Side-chain edits in a minibinder against EspL

The target was the secretion protein EspL from Mycobacteriaceae. Its site was a largely helical, hydrophobic surface that included a loop and several charged residues.

Target sequence: MATRAEKSSEMIDKLLDAVYRWENKVAAFTATGDPDDDIVLTHDGRGRLIGCDIRAGLQEELTVGELEDAMNDAIAKNAERTYAGIQAMAAEFRKEFAQIPEEFAQHPVAAEFAAALRGVG

Starting 77-residue binder: NDDEEENFYLFIVVSFVILMEQNDSDKVIKIVDSAISVVESKEIAKKMISFMLSKMNEFDSEDFDEAKEIAKEFLKS

The predicted pose of the binder on its target:
Amino acid sequence: MATRAEKSSEMIDKLLDAVYRWENKVAAFTATGDPDDDIVLTHDGRGRLIGCDIRAGLQEELTVGELEDAMNDAIAKNAERTYAGIQAMAAEFRKEFAQIPEEFAQHPVAAEFAAALRGVG
Amino acid sequence: NDDEEENFYLFIVVSFVILMEQNDSDKVIKIVDSAISVVESKEIAKKMISFMLSKMNEFDSEDFDEAKEIAKEFLKS
Repeated sequence: MATRAEKSSEMIDKLLDAVYRWENKVAAFTATGDPDDDIVLTHDGRGRLIGCDIRAGLQEELTVGELEDAMNDAIAKNAERTYAGIQAMAAEFRKEFAQIPEEFAQHPVAAEFAAALRGVG
Repeated sequence: NDDEEENFYLFIVVSFVILMEQNDSDKVIKIVDSAISVVESKEIAKKMISFMLSKMNEFDSEDFDEAKEIAKEFLKS
């Protein structure tokens, strides 16, 4: 039978292992725009632009200003797509630990930090 | 939902305090890094890291100097 300290350590180690796995998911993450769009961008999990595909002939159909506007719009849309994907992975990860163990909830610091979260500081 | 999210943050903070009380400085570094990494709200992350730094300063141990520096650098950002 594991001691109380051993059970707490196992739960903490499981949290740290899960964070490591989640970080690897984020590191492998990419978000790519709609392939039917004139400009299709790919961002990585750090928000860096790593791919750009412009429909052949688009540069001849638009003025320089129109192309710049289209590119900026595509960047903004794909950045939002990227952010939403990262948020979804974070939410999934948080669900694994959504129920705090009773031993952790009874720790004196839990009430102290919960008060701090509510903006009493 | 808000209760699930708060429980997750409490889990991290209680884990941090347990590790600090065990003087496990390597895992204290890991849990501070984890909090920075997994808490998507920068406002909440800063509150959490500020709380952890305050707790480490109360212990006043050189064993936590690296973890304190990680926390301080994050709070500047």

All structures and outcomes were computed, so every statement about binding is a prediction and not a measurement. Edited positions belong to the binder, and the residues they touched belong to EspL. Each trial was compared with the working design, the best up to that point.

1. The edits were E to D at position 4 and N to S at position 7, in helix 1. E4 touched A98, while N7 touched I100 and hydrogen-bonded to the A98 backbone. Once they were introduced, the binder was predicted to be neither tighter nor weaker. The shorter side chains kept these contacts, which probably explained the tie. Neither was retained.

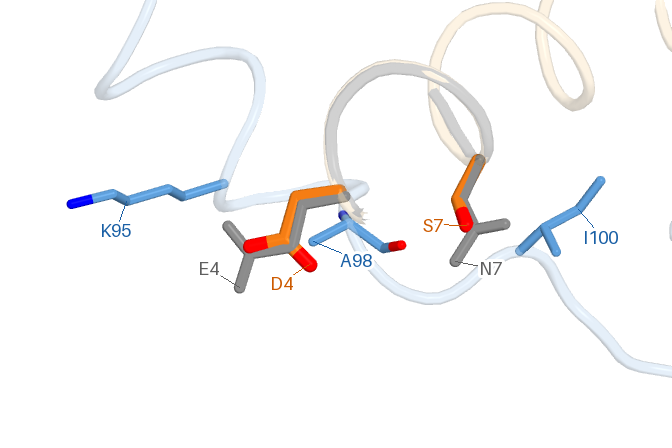
E to D at position 4 and N to S at position 7 near EspL A98 and I100, with old side chains gray, new ones orange and target residues blue. Each close-up shows one of several predicted models, with close polar atoms joined by dashes; the text counts only contacts that most of the models share.

2. V to I at position 13 (helix 1) accompanied F to R at position 51 (helix 3). V13 touched F113, and F51 lay against V109, E112 and F113. With these edits, the modeled binder appeared to bind about as tightly. I13 added V109 while R51 kept only F113, so gain may have offset loss. The working design stood.

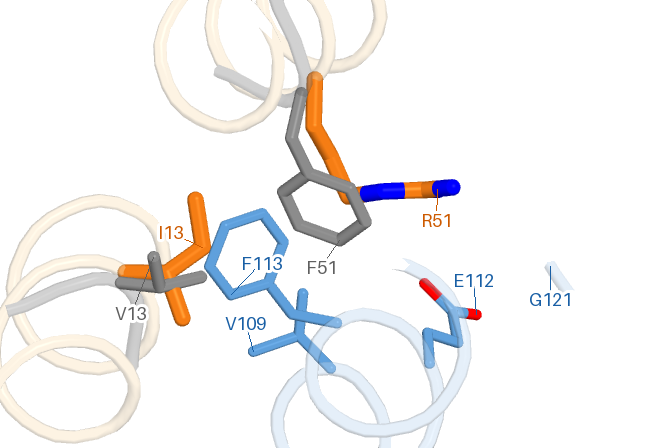
V to I at position 13 and F to R at position 51 near EspL V109, E112 and F113.

3. Helix 1 received F to S at position 8 and F to K at position 11. F8 touched F93, R94 and F97; F11 touched L15, F97, P101 and F104. The change seemed to hurt predicted binding greatly and was dropped. S8 lost F93, and K11 hydrogen-bonded to the F97 and Q99 backbones. Those bonds probably could not repay removing two rings and placing a charge among nonpolar residues.

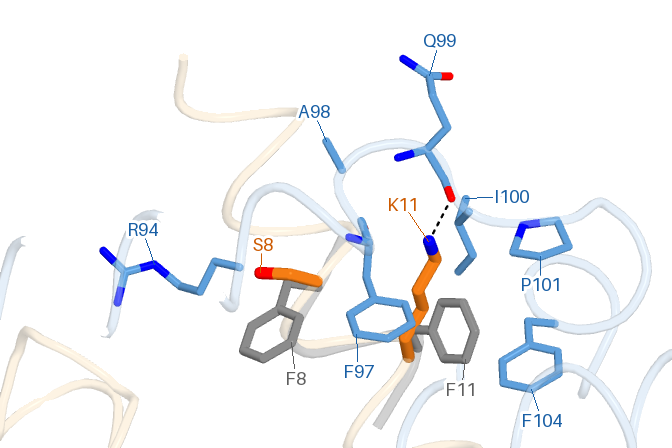
F to S at position 8 and F to K at position 11 near EspL R94, F97 and F104.

4. Y to F at position 9 came with V to N at position 14. Y9 grazed F113 and L117, while V14 sat among F104, H107, V109 and A110. With this pair, predicted binding weakened sharply, and both were discarded. F9 rested on L117, but N14 kept only F104, hydrogen-bonding to its backbone. An amide probably suited this mostly nonpolar pocket poorly.

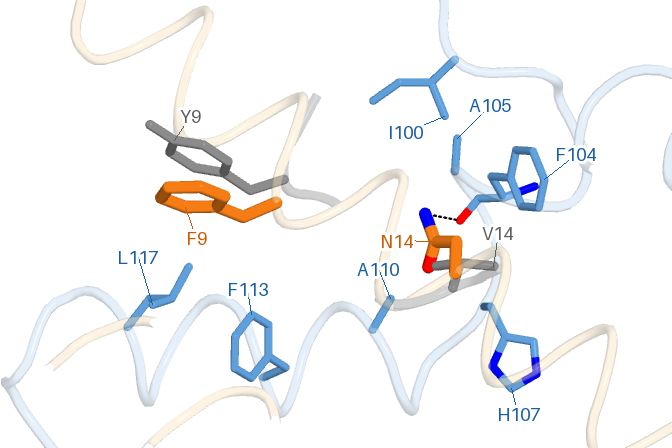
Y to F at position 9 and V to N at position 14 near EspL F104, H107 and L117.

5. The edits were E to W at position 40, in a loop, and I to V at position 44, in helix 3. E40 formed a salt bridge with R94, and I44 brushed L117. Once they were made, the modeled interaction was about as strong as before. W40 met W22 and I86, perhaps compensating for the lost bridge, and V44 stayed marginal. Neither was kept.

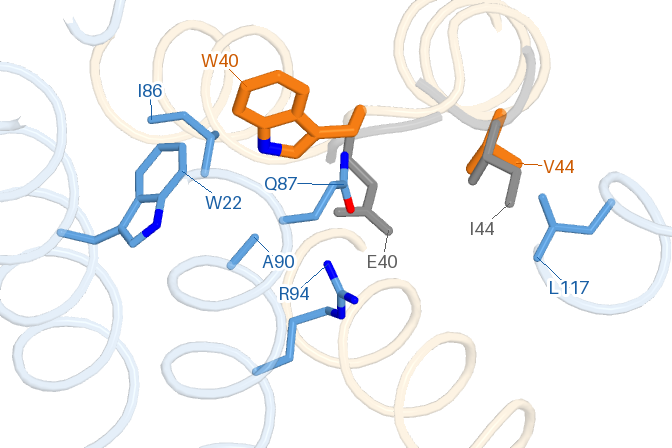
E to W at position 40 and I to V at position 44 near EspL W22, R94 and L117.

6. Helix 1 received S to I at position 15 and I to M at position 18. Both original residues touched EspL I12, and I18 also met F104. The edits rendered the binder less sticky in the model and were dropped. M18 kept both partners and I15 added L15 and F104, but binder N7 lost its hydrogen bond. Extra bulk may have shifted the helix.

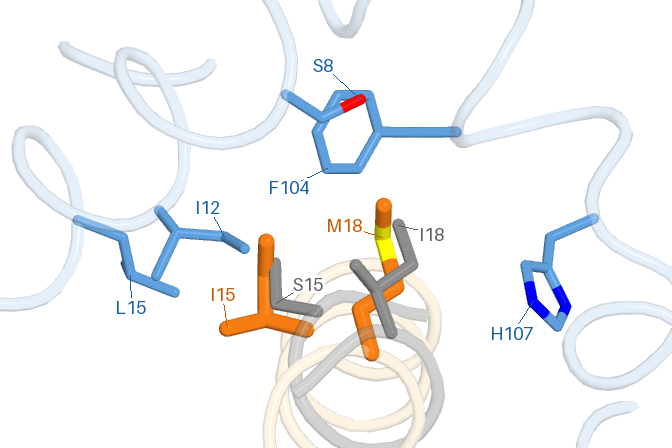
S to I at position 15 and I to M at position 18 near EspL I12, L15 and F104.

7. F to I at position 11 accompanied S to A at position 34, in helix 2. F11 touched L15, F97, P101 and F104, and S34 touched V19. Once these were introduced, the binder was predicted to be tighter, and both entered the working design. I11 exchanged L15 for M11 and I100, while A34 stayed on V19. Isoleucine may have fitted the target loop better, or alanine may have better suited its nonpolar neighbor.

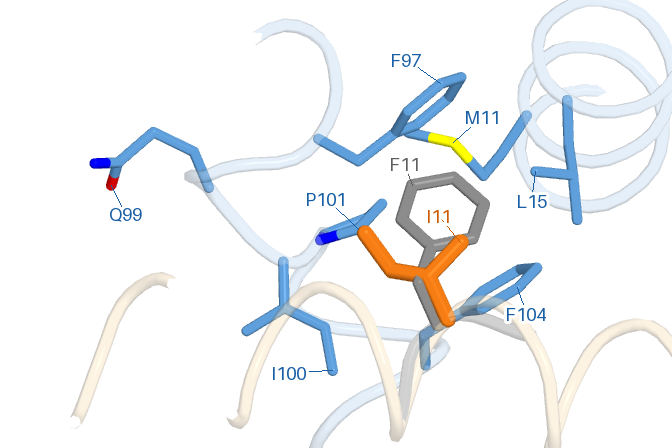
F to I at position 11 near EspL M11, F97, I100 and F104.

8. Y to A at position 9 came with V to T at position 38, in helix 2. Y9 grazed F113 and L117, and V38 touched W22 and F93. With these edits, the modeled binder appeared to bind more tightly, and both were carried forward. A9 settled on F113, and T38 added A90 and a hydrogen bond from its backbone to R94. Binder E5 gained a salt bridge with R94, suggesting a closer fit that neither edit could claim alone.

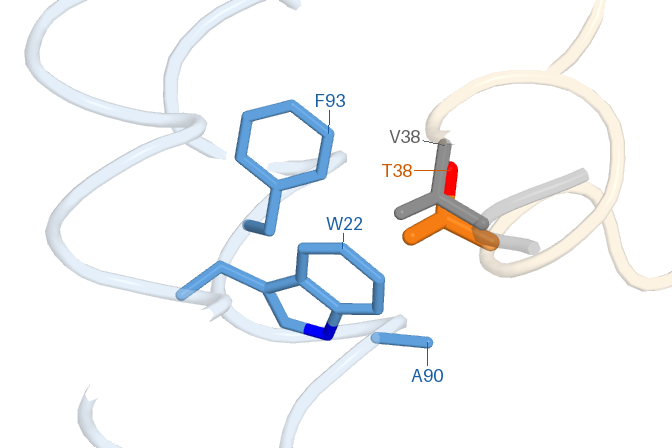
V to T at position 38 near EspL W22, A90 and F93.

9. Helix 1 received E to N at position 5 and L to F at position 19. E5 paired with R94, and L19 touched EspL I12. The change seemed to hurt predicted binding and was discarded. N5 lost the salt bridge, while F19 reached L16 and binder I31 lost it. Either the missing charge or crowding could have been responsible.

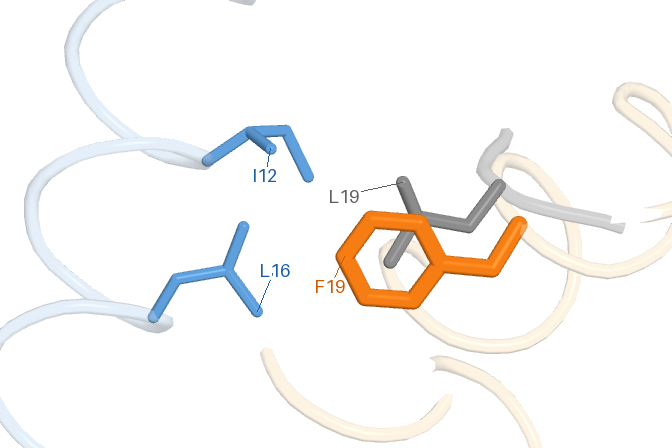
L to F at position 19 near EspL I12 and L16.

10. The edits were L to F at position 10 and S to A at position 50. L10 touched I100, A110 and F113; S50, in helix 3, had no lasting contact. With this pair, predicted binding held steady, and neither was kept. A50 stayed off the target, and F10 added A114 and L117 without evident benefit.

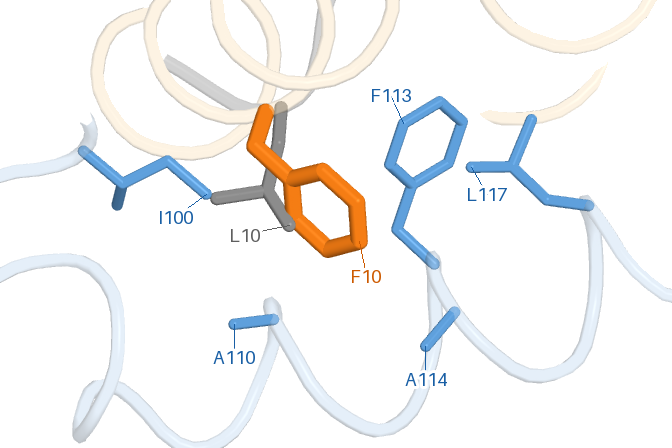
L to F at position 10 near EspL I100, F113 and L117.

11. L to F at position 10 was next paired with D to K at position 3. L10 had the same three partners, and D3 had none. Once the edits were made, the computed binding strength was preserved, and the working design stood. F10 again reached A114 and L117 while K3 stayed free, suggesting that the larger ring fitted but added little.

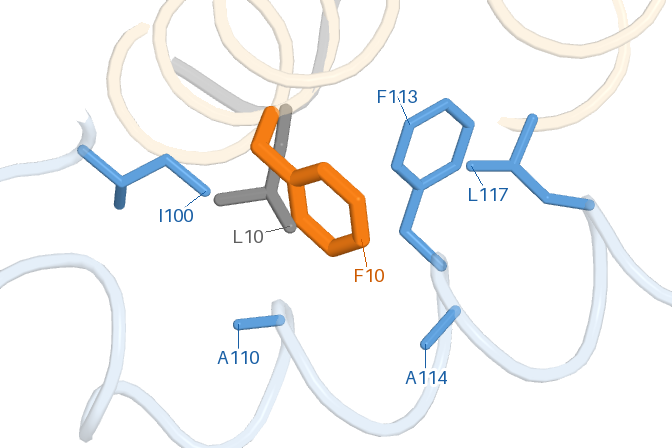
L to F at position 10 near EspL A110, F113 and A114.

12. Helix 2 received K to Y at position 30 and I to Y at position 31. K30 touched Y20 and formed a salt bridge with E23; I31 touched L15 and L16. The edits rendered the modeled binder far less sticky and were dropped. Y30 added V19 but lost the bridge, and Y31 hydrogen-bonded to the L16 backbone. Binder D33 came near E23, so repulsion may have compounded crowding by the rings.

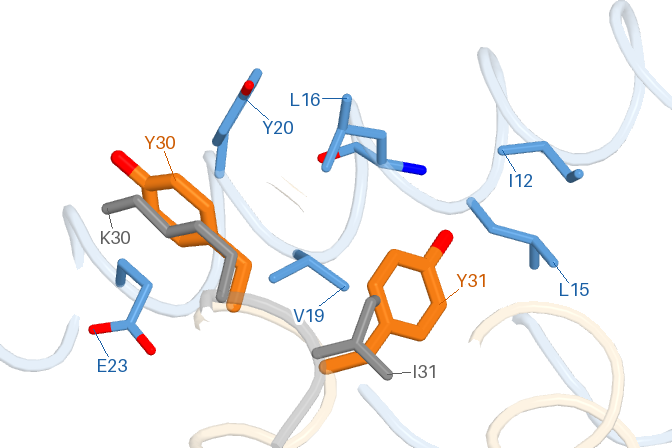
K to Y at position 30 and I to Y at position 31 near EspL L16, Y20 and E23.

13. V to N at position 17 (helix 1) accompanied F to L at position 51. Both original residues touched V109, and F51 also met E112 and F113. Once these were introduced, predicted binding was neither tighter nor weaker. N17 kept V109 and L51 lost it, but binder V13 and V14 reached it, possibly compensating. Neither edit was retained.

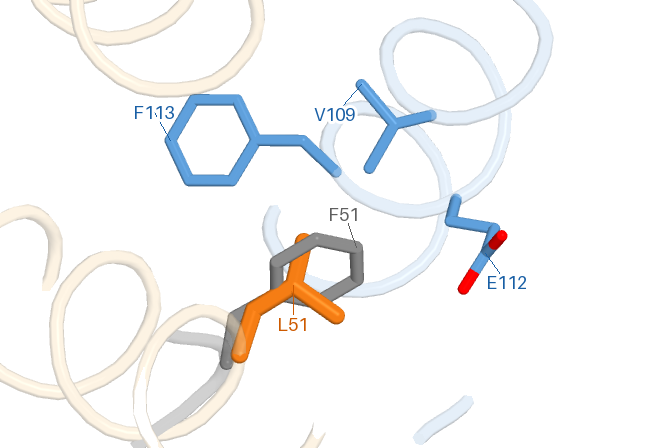
F to L at position 51 near EspL V109, E112 and F113.

14. I to L at position 31 came with E to L at position 40. I31 touched L15 and L16, and E40 paired with R94. With these edits, the modeled binder appeared to bind less tightly, and both were discarded. L31 kept its partners, while L40 touched R94 without a salt bridge. Leucine may have lacked the compensating packing of tryptophan in trial 5, although altered branching at position 31 could also have mattered.

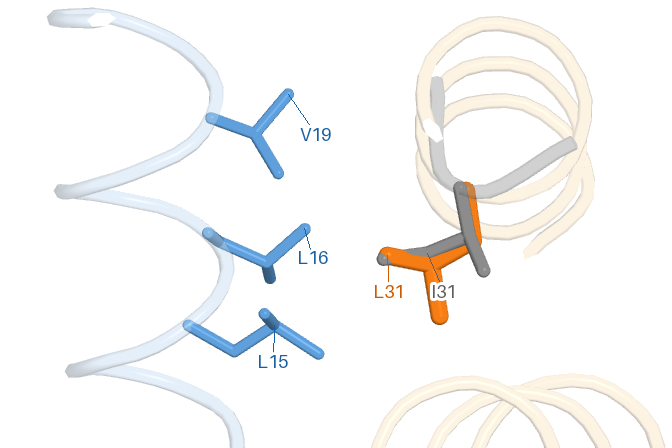
I to L at position 31 near EspL L15, L16 and V19.

15. The edits were L to A at position 10 and I to S at position 11. L10 touched I100, A110 and F113; I11 touched M11, F97, I100, P101 and F104. The change seemed to do little to predicted binding and was not kept. A10 retained only F113, and S11 only F97 and F104. Binder F8 gained a backbone hydrogen bond with F97, but the contacts did not fully explain this tolerance.

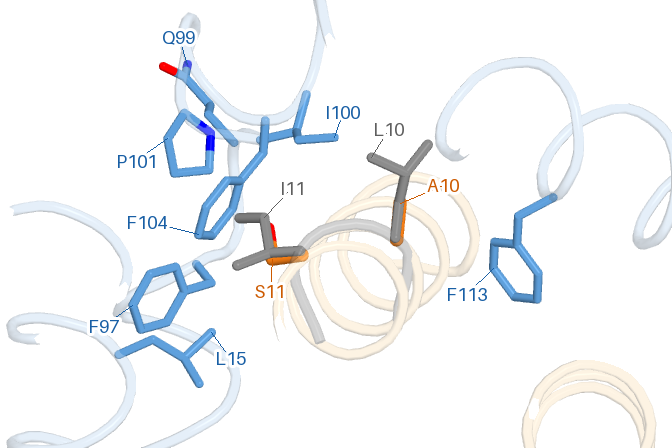
L to A at position 10 and I to S at position 11 near EspL F97, F104 and F113.

16. E to D at position 5 accompanied S to Y at position 15. E5 paired with R94, and S15 grazed EspL I12, L15 and F104. With this pair, predicted binding weakened, and both were dropped. Y15 packed broadly and hydrogen-bonded to the M11 backbone, but D5 lost the salt bridge and binder N7 its hydrogen bond. Aspartate may have been too short, or tyrosine too bulky.

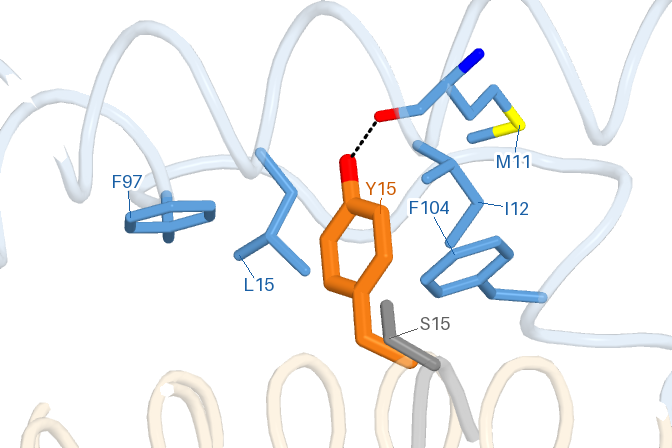
S to Y at position 15 near EspL M11, L15 and F104.

17. F to L at position 8 came with F to Y at position 51. F8 touched F93, R94 and F97; F51 touched V109, E112 and F113. Once these were made, the modeled interaction was undermined, and neither was kept. Y51 added a hydrogen bond to E112, while L8 lost R94 and binder K30 lost its salt bridge. Since position 51 had tolerated other residues, the edit at position 8 was the likelier cause.

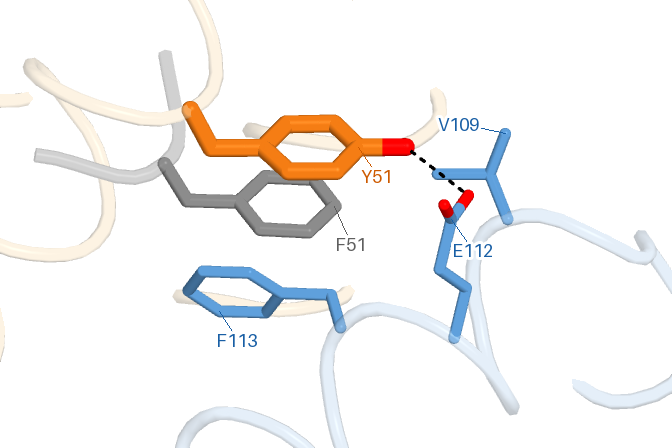
F to Y at position 51 near EspL V109, E112 and F113.

The best design came from trial 8 and was predicted to bind far better than the start, with a confidently modeled interface. It carried Y to A at position 9, F to I at position 11, S to A at position 34 and V to T at position 38.

Final sequence: NDDEEENFALIIVVSFVILMEQNDSDKVIKIVDAAISTVESKEIAKKMISFMLSKMNEFDSEDFDEAKEIAKEFLKS

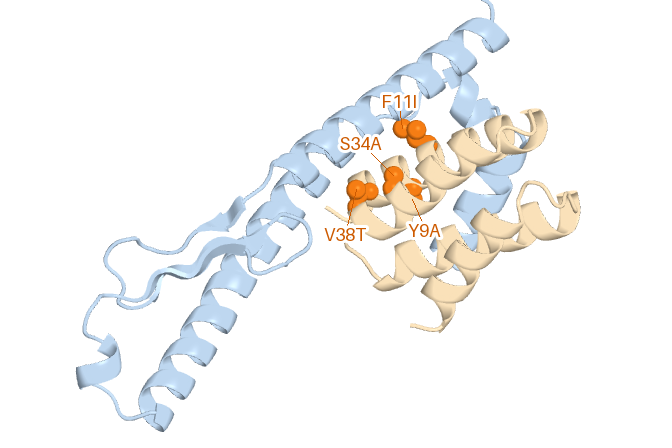
The final complex, with EspL pale blue, the binder pale orange and side chains that differ from the start as orange spheres.

Because edits came in pairs, preferences at single positions remained inferences. The predictions favored a largely nonpolar face on helix 1, with phenylalanine at position 8 against EspL F93 and F97 and valine at 14 against F104 and A110. They also favored isoleucine at 11 together with alanine at 34, and alanine at 9 together with threonine at 38. Around this core, they favored isoleucine at 31, glutamates at 5 and 40 for EspL R94, and lysine at 30 for E23. Positions 10 and 51 tolerated varied side chains. The predictions disfavored pairs that removed the ring at 8, put lysine at 11 or asparagine at 14, added bulk at 15, 19 or 31, or broke the salt bridges at 5 or 30.